How can an antibody grip a mostly helical surface where acidic side chains crowd beside aromatic rings, amides and a proline? Burying a charge costs it its water, so a binder must weigh covering that surface against satisfying its polar groups. The site belongs to a death domain-containing protein from the sponge Amphimedon queenslandica, and the binder is an antibody Fv.

Target sequence: EVIKATGEHNTSTTRIKLDIKDLDIVIEELTILNHLPCHIWHDLGLQLGLYQPRLEDINEDNNGDSKKCFRQCMSAWLREEDKVREKGGHSWSSLATALDKEGKHSIATNIRDKYCK

Starting design: VH: EVQLVESGGGLVQPGGSLRLSCAASGFTFSKYAMNWVRQAPGKGLEWVGEIYISSFGYTTHYAESVKGRFTISRDDSKNSLYLQMNSLKTEDTAVYYCARLSYTKRERETGKNAHGPWGQGTTVTVSS VL: DIVMTQTPLSLSVTPGQPASISCKSSQSLLHREGIYMLNWVLQKPGQSPQRLIYEASKRVSGVPDRFSGSGSGTDFTLKISRVEAEDVGVYYCMQRLEFTTFGQGTKLEIK

Here is the predicted structure of the unmutated complex.
């Protein structure tokens, strides 16, 4: 067996995949640093692979508050709910692709430049 | 009583346009996504498209067979759903139903009001 | 698109006998643990469609208990334990996981 990858992972420069611990980072990057409007959360969730029944439940659970819905939508994406894995999983690259499909091209470019070398 | 009433059907030539309306009553219209479903003579049900609610930005989705030709809109202040049909083809001939196909999480969990209403339909005939 | 395939397309039943209709989807209809976004809809002659079953197995309020739904994943069944004359019509399965698609319909007739 040729596998030597039991050594230390390089976490500072190759962090491509996210998980639930990164939720605050994702929210800050999108909404504060890039000024993404929270009201697009529903269409973004669909692009990321979340099913409509889940998005409806998120909306109802949060009384339609777009900031809370956005947070819960990103949380479900980071947990790879529904068909998120089939849509490229919980990565900055997948997020940038979804943003492009929603017409947020400058934000997608910023994300790719910053995280997807 | 929960009701959906369609109107605006009629005879139109290929390439023509027609606008259908659906009046809703007996429920809080603005809480629900709304759908158009059609049924060609002697055929089964075919989903046409849907429009979501205000908190979703009123986004719409369409079946491929009508994409680019049909536009769904709604006016929550009038409890009304609309279907604008352009560039009509003979295969668009059908009875068109408006329908509430979704139910809320609360309705799903309690079993109450899970009966999504359908209208009685309005007939569109596209022929030369 | 999720394709829904029904069998049989036509069914003729003696009153009082059971009936069974199968519906298969091209992908899993699982929303979350134990919940499948599969509905059964009946269109009686001359009437608008009406929902009978939601979430694969839950009856809409007012639907007689002789109607039962079952299944999981991609395979679903509607059963009528004792067919009555008022049950005639066309039965459709309908998925609501990704937009909406219907099966072809199963016409139930009394023999």
């Amino acid at each position: 067996e040729v596998i030597k990858a039991t050594g230390e992972h390089n976490t500072s420069t190759t962090r491509i995949k996210l998980d639930i611990k990164d939720l605050d980072i994702v929210i800050e990057e999108l909404t504060i640093l890039n000024h993404l409007p929270c009201h697009i959360w529903h269409d973004l969730g669909l692009q990321l692979g979340l099913y409509q029944p889940r998005l409806e439940d998120i909306n109802e659970d949060n009384n339609g508050d777009s900031k809370k819905c956005f947070r819960q939508c990103m949380s479900a994406w980071l947990r790879e709910e529904d068909k998120v894995r089939e849509k490229g999983g919980h990565s900055w690259s997948s997020l940038a692709t979804a943003l492009d499909k929603e017409g947020k091209h400058s934000i997608a470019t910023n994300i790719r430049d910053k995280y997807c070398k | 009583e929960v009701q959906l009433v369609e109107s605006g059907g009629g005879l139109v030539q290929p390439g023509g346009s027609l606008r259908l309306s659906c009046a809703a009553s007996g429920f809080t219209f603005s809480k629900y996504a709304m759908n158009w479903v059609r049924q060609a003579p002697g055929k089964g049900l075919e989903w046409v498209g849907e429009i979501y609610i205000s908190s979703f930005g009123y986004t719409t989705h369409y079946a491929e067979s009508v994409k680019g030709r049909f536009t769904i809109s709604r006016d929550d202040s009038k409890n009304s759903l609309y279907l604008q049909m352009n560039s009509l083809k003979t295969e668009d001939t059908a009875v068109y139903y408006c329908a509430r196909l979704s139910y809320t999480k609360r309705e799903r969990e309690t079993g109450k009001n899970a009966h999504g209403p359908w209208g009685q339909g309005t007939t569109v005939t596209v022929s030369s | 698109d999720i394709v829904m395939t029904q069998t049989p397309l036509s069914l003729s039943v003696t009153p009082g006998q059971p009936a069974s209709i199968s519906c298969k989807s091209s992908q899993s209809l699982l929303h979350r643990e134990g919940i499948y976004m599969l509905n059964w809809v009946l269109q009686k002659p001359g009437q608008s469609p009406q929902r009978l079953i939601y979430e694969a197995s839950k009856r809409v309020s007012g639907v007689p208990d002789r109607f039962s739904g079952s299944g999981s994943g991609t395979d679903f069944t509607l059963k009528i334990s004792r067919v009555e004359a008022e049950d005639v019509g066309v039965y459709y399965c309908m998925q609501r996981l990704e937009f909406t698609t219907f099966g072809q319909g199963t016409k139930l007739e009394i023999k």

All structures and outcomes here are computed predictions, not experimental measurements. Residues are numbered sequentially along each chain rather than by an antibody convention. Each candidate is compared with its parent, the best design up to that point.

Up, down or flat: how does heavy-chain Y52D affect binding?

Prediction: Down. In CDR-H2, heavy-chain Tyr52 rests against target His42 and Gln52. Aspartate gives up that packing and puts a negative charge near target Asp43, and both effects probably hurt. A backbone hydrogen bond from heavy-chain Arg106 to target Glu60 also disappears. The starting design remains the parent.

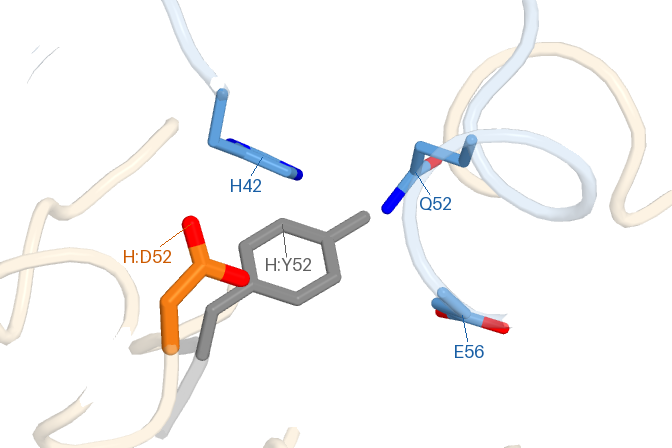
Heavy-chain Y52D is shown with the old side chain in gray, the new one in orange, and target His42, Gln52 and Glu56 in blue. Dashes in these pictures mark polar contacts in a single prediction; the text follows the consensus of the predictions, so the two can differ.

Would heavy-chain T104H be a step backward for this binder?

Prediction: No, more like standing still. Heavy-chain Thr104, in CDR-H3, only grazes target Glu60, whereas histidine lies against it. The extra contact brings no evident benefit, and threonine stays.

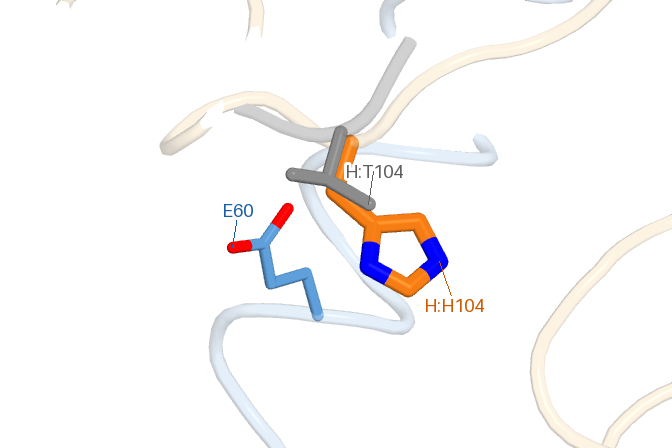
Heavy-chain T104H is shown beside target Glu60.

If light-chain H31Y were the only difference from the parent, would binding remain the same?

Prediction: No, modelled binding increases. In CDR-L1, light-chain His31 sits against target Pro53 and Arg54. Tyrosine preserves that packing and adds a hydrogen bond to target Asp57, although light-chain Arg32 loses its salt bridge to that aspartate. A longer aromatic side chain tipped with a hydroxyl plausibly suits a spot where a proline lies near a carboxylate. This candidate becomes the parent.

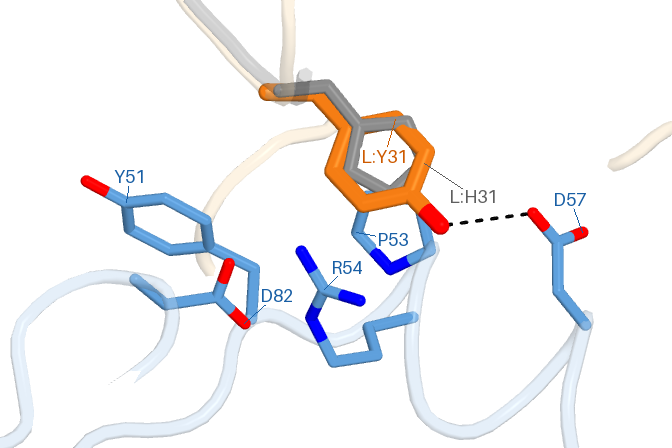
Light-chain H31Y is shown with target Tyr51, Pro53, Arg54, Asp57 and Asp82.

Does light-chain Y31M/F99Q make the association with the target less stable?

Prediction: Yes, the association is expected to be less stable. Light-chain Met31 still meets target Pro53 but loses Arg54 and the hydrogen bond to Asp57. In CDR-L3, light-chain Phe99 has packing and a backbone hydrogen bond with target Gln52, while glutamine finds no lasting contact. Heavy-chain Glu50 and Tyr52 also lose hydrogen bonds to target Gln52 and Glu56, respectively. Either missing ring could be responsible, and neither change is kept.

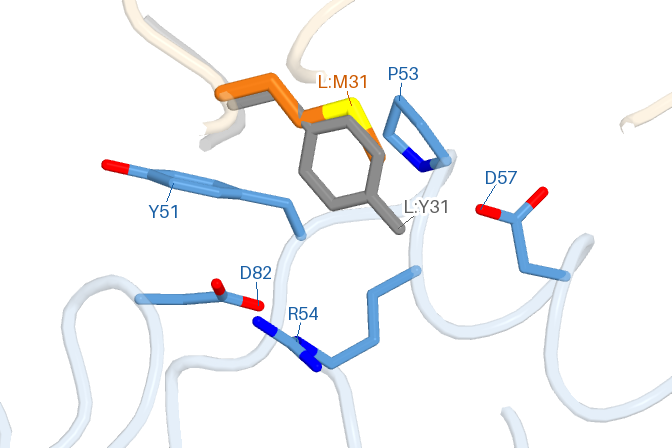
Light-chain Y31M is shown with target Tyr51, Pro53, Arg54, Asp57 and Asp82.

Is a candidate with heavy-chain K105R and light-chain F99L a stronger or weaker binder than the parent?

Prediction: Weaker, as modelled. Arginine reproduces the contacts of heavy-chain Lys105 in CDR-H3: packing against target Asp57, a backbone hydrogen bond to Glu60 and a salt bridge with Asp61. Light-chain Leu99, however, loses the hold on target Gln52 and merely brushes it. That makes leucine the likelier cause, though the pairing prevents certainty. The parent stands.

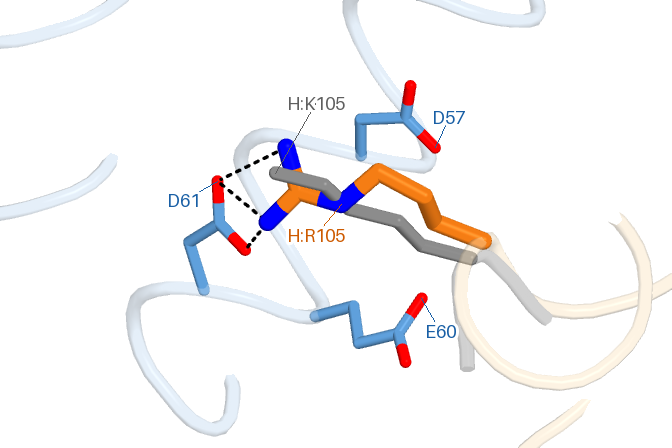
Heavy-chain K105R is shown with target Asp57, Glu60 and Asp61.

Up, down or flat: how does heavy-chain F56K together with light-chain R32K affect binding?

Prediction: Up. In CDR-H2, heavy-chain Lys56 keeps phenylalanine's contacts with target Trp41, His42 and Asn59 but not Leu55, so a ring seems unnecessary here. Light-chain Arg32 sits near the similarly positive target Arg54, whereas lysine lightly touches Asp57, which may ease repulsion. Elsewhere, light-chain Phe99 gains contact with target Leu46, while target Glu56 loses its contacts with heavy-chain Tyr52 and lies near the acidic heavy-chain Glu50. Neither change can be credited alone, and both pass into the new parent.

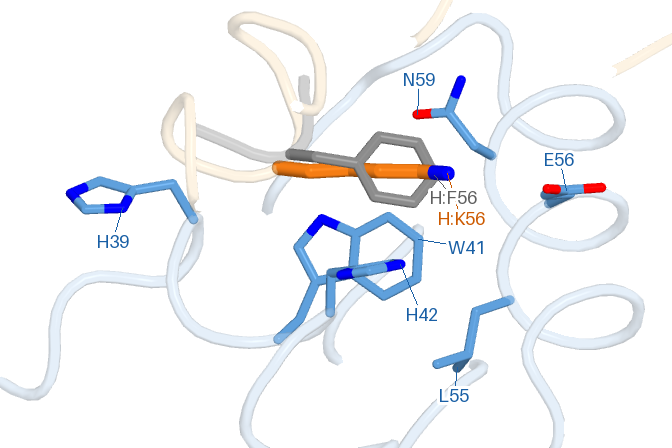
Heavy-chain F56K is shown with target residues including Trp41, His42, Leu55 and Asn59.

Would heavy-chain K56Y with light-chain F99L be a step backward?

Prediction: Yes, computed binding worsens. Heavy-chain Tyr56 meets the same target residues as lysine, and heavy-chain Tyr52 regains its hydrogen bond to target Glu56. Light-chain Leu99 keeps the backbone hydrogen bond to target Gln52 but does not reach Leu46. Another setback involving this leucine suggests that the phenylalanine ring matters, though the new tyrosine may contribute. Both changes are dropped.

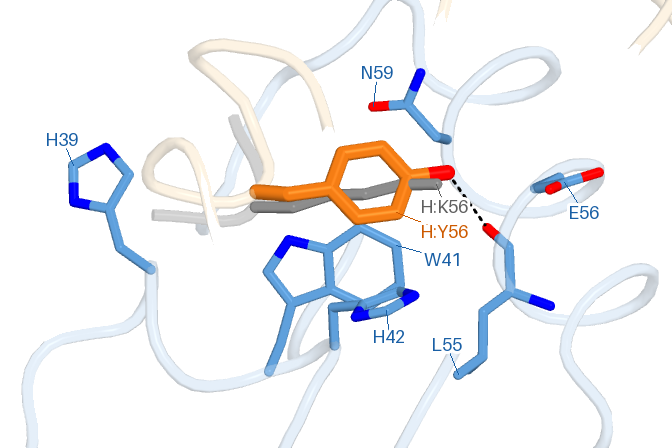
Heavy-chain K56Y is shown with target residues including Trp41, His42 and Asn59.

If heavy-chain T104M/R106A were all that differed from the parent, would binding remain the same?

Prediction: Yes, it is expected to stay about the same. Methionine lies against target Glu60, as heavy-chain Thr104 does in this parent. Heavy-chain Arg106 hardly reaches that glutamate, so alanine has little to lose. The parent is retained.

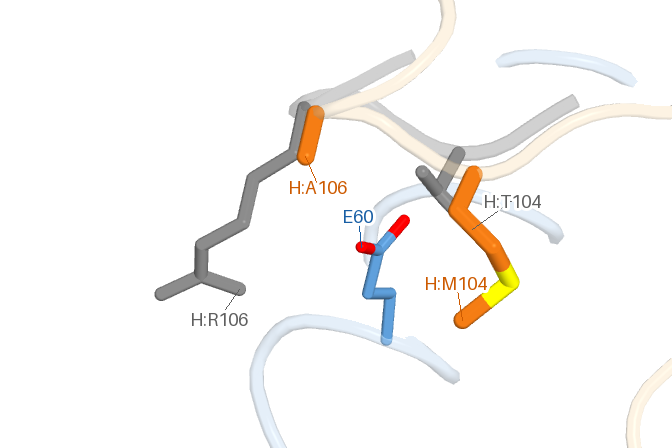
Heavy-chain T104M/R106A is shown beside target Glu60.

Does heavy-chain S55I with light-chain F99R make the association less stable?

Prediction: Yes, the modelled association weakens. In CDR-H2, heavy-chain Ser55 makes backbone hydrogen bonds with target Trp41 and Ser66, a hydrogen bond to Asn59 and contact with Gly64. Isoleucine, bulkier and without a hydroxyl, keeps only the last. Light-chain Arg99 loses target Leu46 and the backbone bond to Gln52. Either set of losses could explain the decline, which comes despite a new hydrogen bond from light-chain Tyr31 to the backbone of target Arg54. Neither change is kept.

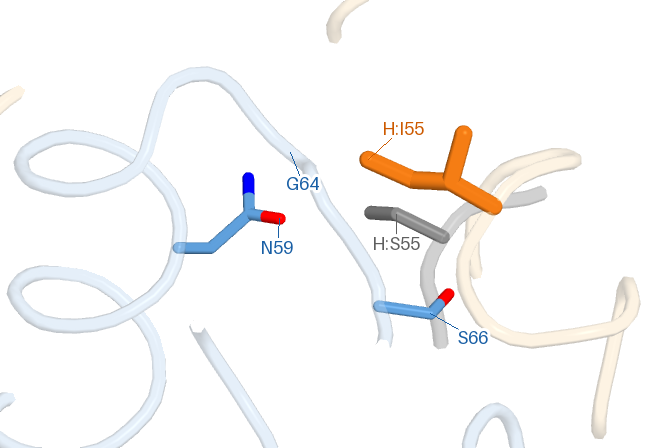
Heavy-chain S55I is shown with target Asn59, Gly64 and Ser66.

Is the heavy-chain E50D/R108I candidate a stronger or weaker binder than the parent?

Prediction: Weaker, as computed. Shortening heavy-chain Glu50 in CDR-H2 removes its hydrogen bond to target Gln52, along with its closeness to the acidic Glu56. In CDR-H3, isoleucine cannot replace the salt bridge from heavy-chain Arg108 to target Asp57. Light-chain Lys32 picks up that aspartate, but other contacts lapse, including the salt bridge from light-chain Arg96 to target Glu56. Poorer pairing with the acidic surface is a plausible cause. The parent stays.

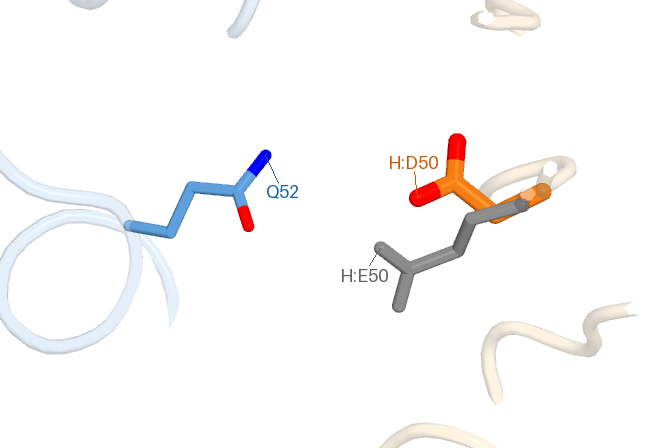
Heavy-chain E50D is shown beside target Gln52.

Up, down or flat: how does heavy-chain T104Y with light-chain R96N affect binding?

Prediction: Flat. Heavy-chain Tyr104 rests on target Glu60 as threonine does. In CDR-L3, light-chain Asn96 gives up arginine's salt bridge with target Glu56 and only skims Gln52 and Pro53. Heavy-chain Glu50 loses both its bond to target Gln52 and its proximity to Glu56, and light-chain Phe99 leaves target Leu46. The contacts do not readily explain why these losses cost so little. The parent is unchanged.

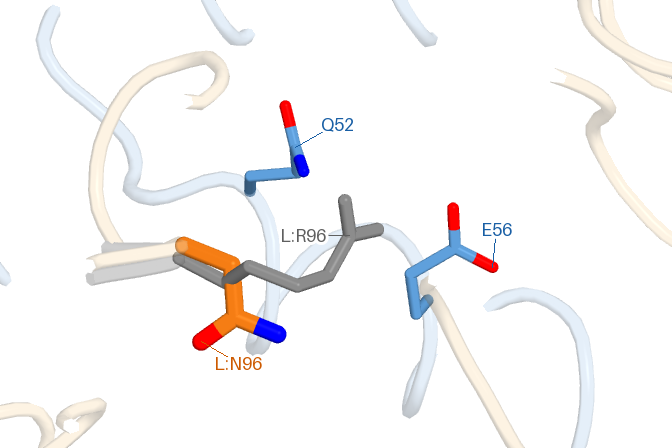
Light-chain R96N is shown with target Gln52 and Glu56.

Would light-chain R96G/L97K be a step backward?

Prediction: Yes, expected binding worsens. Light-chain Gly96 loses the salt bridge with target Glu56, with the same losses elsewhere as in the asparagine candidate. Light-chain Lys97 retains leucine's contact with target Tyr51 and its backbone bond to Gln52, and adds a hydrogen bond to Tyr51, but no longer covers Pro53. Since losing the salt bridge can be tolerated, the uncovered proline or glycine's flexibility is a likelier explanation. Both changes are discarded.

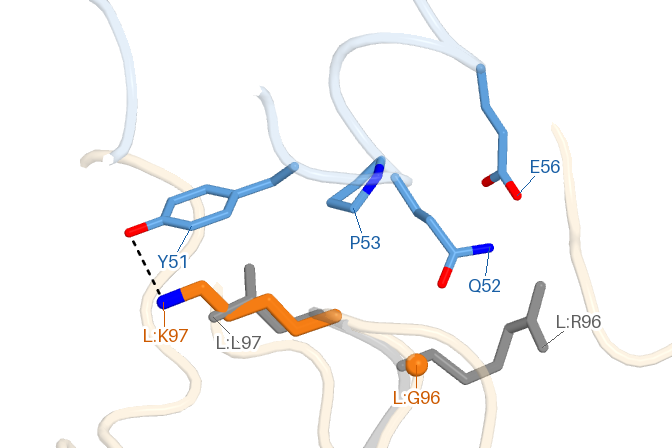
Light-chain R96G/L97K is shown with target Tyr51, Gln52, Pro53 and Glu56.

If light-chain E98I were the only difference from the parent, would binding remain the same?

Prediction: Yes, modelled binding is about the same. Light-chain Glu98, in CDR-L3, forms a salt bridge with target Lys83, while isoleucine leans on target Tyr51 instead. A charge pair appears to be traded for a nonpolar contact of similar worth. Glutamate stays.

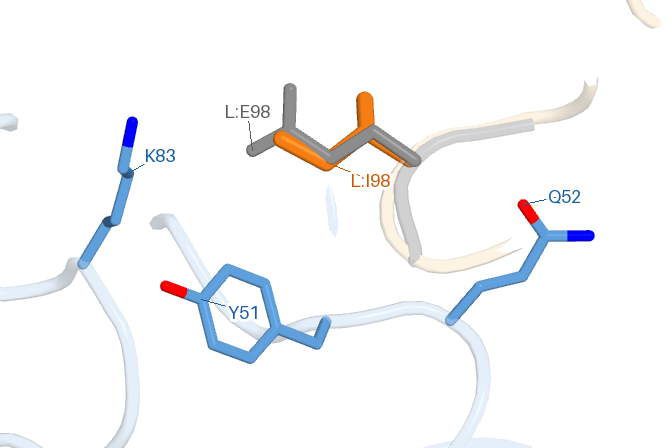
Light-chain E98I is shown with target Tyr51, Gln52 and Lys83.

Does heavy-chain Y52F/K56T make the association less stable?

Prediction: No, the computed association becomes more stable. Heavy-chain Phe52 stays against target His42 and replaces tyrosine's hydrogen bond to Gln52 with packing, which suggests that the ring matters more than the hydroxyl. Heavy-chain Thr56 keeps target Trp41 and His42 while releasing Asn59. A compact side chain may be cheaper to immobilize than lysine, but the contacts give no clear reason for the gain, and neither change is isolated. Both are carried forward.

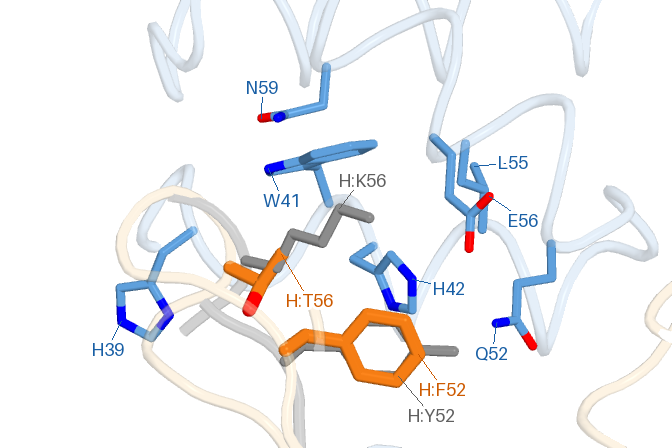
Heavy-chain Y52F/K56T is shown with target residues including Trp41, His42, Gln52 and Asn59.

Is a candidate with heavy-chain R106E and light-chain Y31D a stronger or weaker binder than the parent?

Prediction: Weaker, as modelled. Heavy-chain Glu106 forfeits only a faint touch on target Glu60. Light-chain Asp31 keeps target Pro53 but loses tyrosine's contacts with Arg54 and Asp57, hydrogen bond included, and brings negative charge near Asp82. The light-chain change therefore seems the costlier, even though light-chain Lys32 gains a salt bridge with target Asp57. Neither is kept.

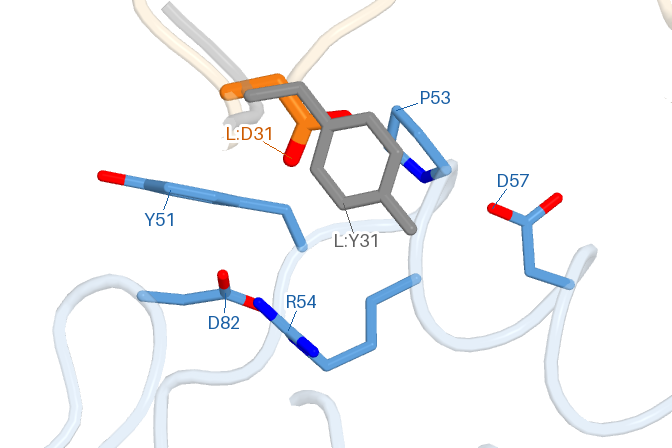
Light-chain Y31D is shown with target Tyr51, Pro53, Arg54, Asp57 and Asp82.

Would light-chain L30I be a step backward?

Prediction: No, it roughly holds its ground. At this CDR-L1 position, leucine and isoleucine alike scarcely reach target Tyr51, so exchanging the isomers probably matters little. Light-chain Lys32 comes near the positive target Arg54 without evident cost. Leucine stays.

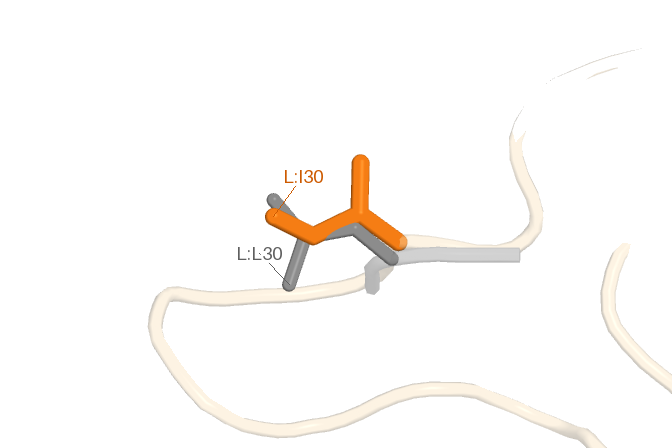
Light-chain L30I is shown with no target residue near enough to draw.

The best design overall combines heavy-chain Y52F/F56T with light-chain H31Y/R32K. It is predicted to be far better than the starting design, and its interface is modelled with confidence.

Final design: VH: EVQLVESGGGLVQPGGSLRLSCAASGFTFSKYAMNWVRQAPGKGLEWVGEIFISSTGYTTHYAESVKGRFTISRDDSKNSLYLQMNSLKTEDTAVYYCARLSYTKRERETGKNAHGPWGQGTTVTVSS VL: DIVMTQTPLSLSVTPGQPASISCKSSQSLLYKEGIYMLNWVLQKPGQSPQRLIYEASKRVSGVPDRFSGSGSGTDFTLKISRVEAEDVGVYYCMQRLEFTTFGQGTKLEIK

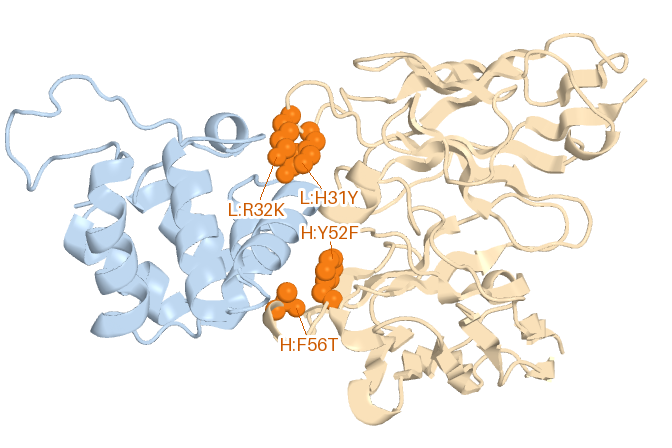
The whole final complex is shown with the target in pale blue, the binder in pale orange and the side chains that differ from the start as orange spheres.

What, then, does this target want from a binder? The predictions favor rings and nonpolar side chains around target Gln52 and Pro53. Light-chain Tyr31 covers the proline while hydrogen bonding to target Asp57, and light-chain Leu97 spans target Tyr51 and Pro53. Light-chain Phe99 reaches target Leu46, and heavy-chain Phe52 meets target His42 and Gln52. Near target Trp41, the favored side chains are small and polar: heavy-chain Ser55, with its hydrogen bonds, and Thr56. The acidic target Asp57 and Asp61 are paired with positive heavy-chain Arg108 and Lys105. Many of these preferences rest on paired changes and remain inferences.

The predictions leave latitude at heavy-chain 104 and light-chain 30 and 98, and apparently for alanine at heavy-chain 106 and asparagine at light-chain 96. They argue against aspartate in place of the rings at heavy-chain 52 and light-chain 31, where target carboxylates lie close. With less certainty, they also disfavor bulk at heavy-chain 55, loss of charge at heavy-chain 108, and replacing light-chain Leu97 or Phe99.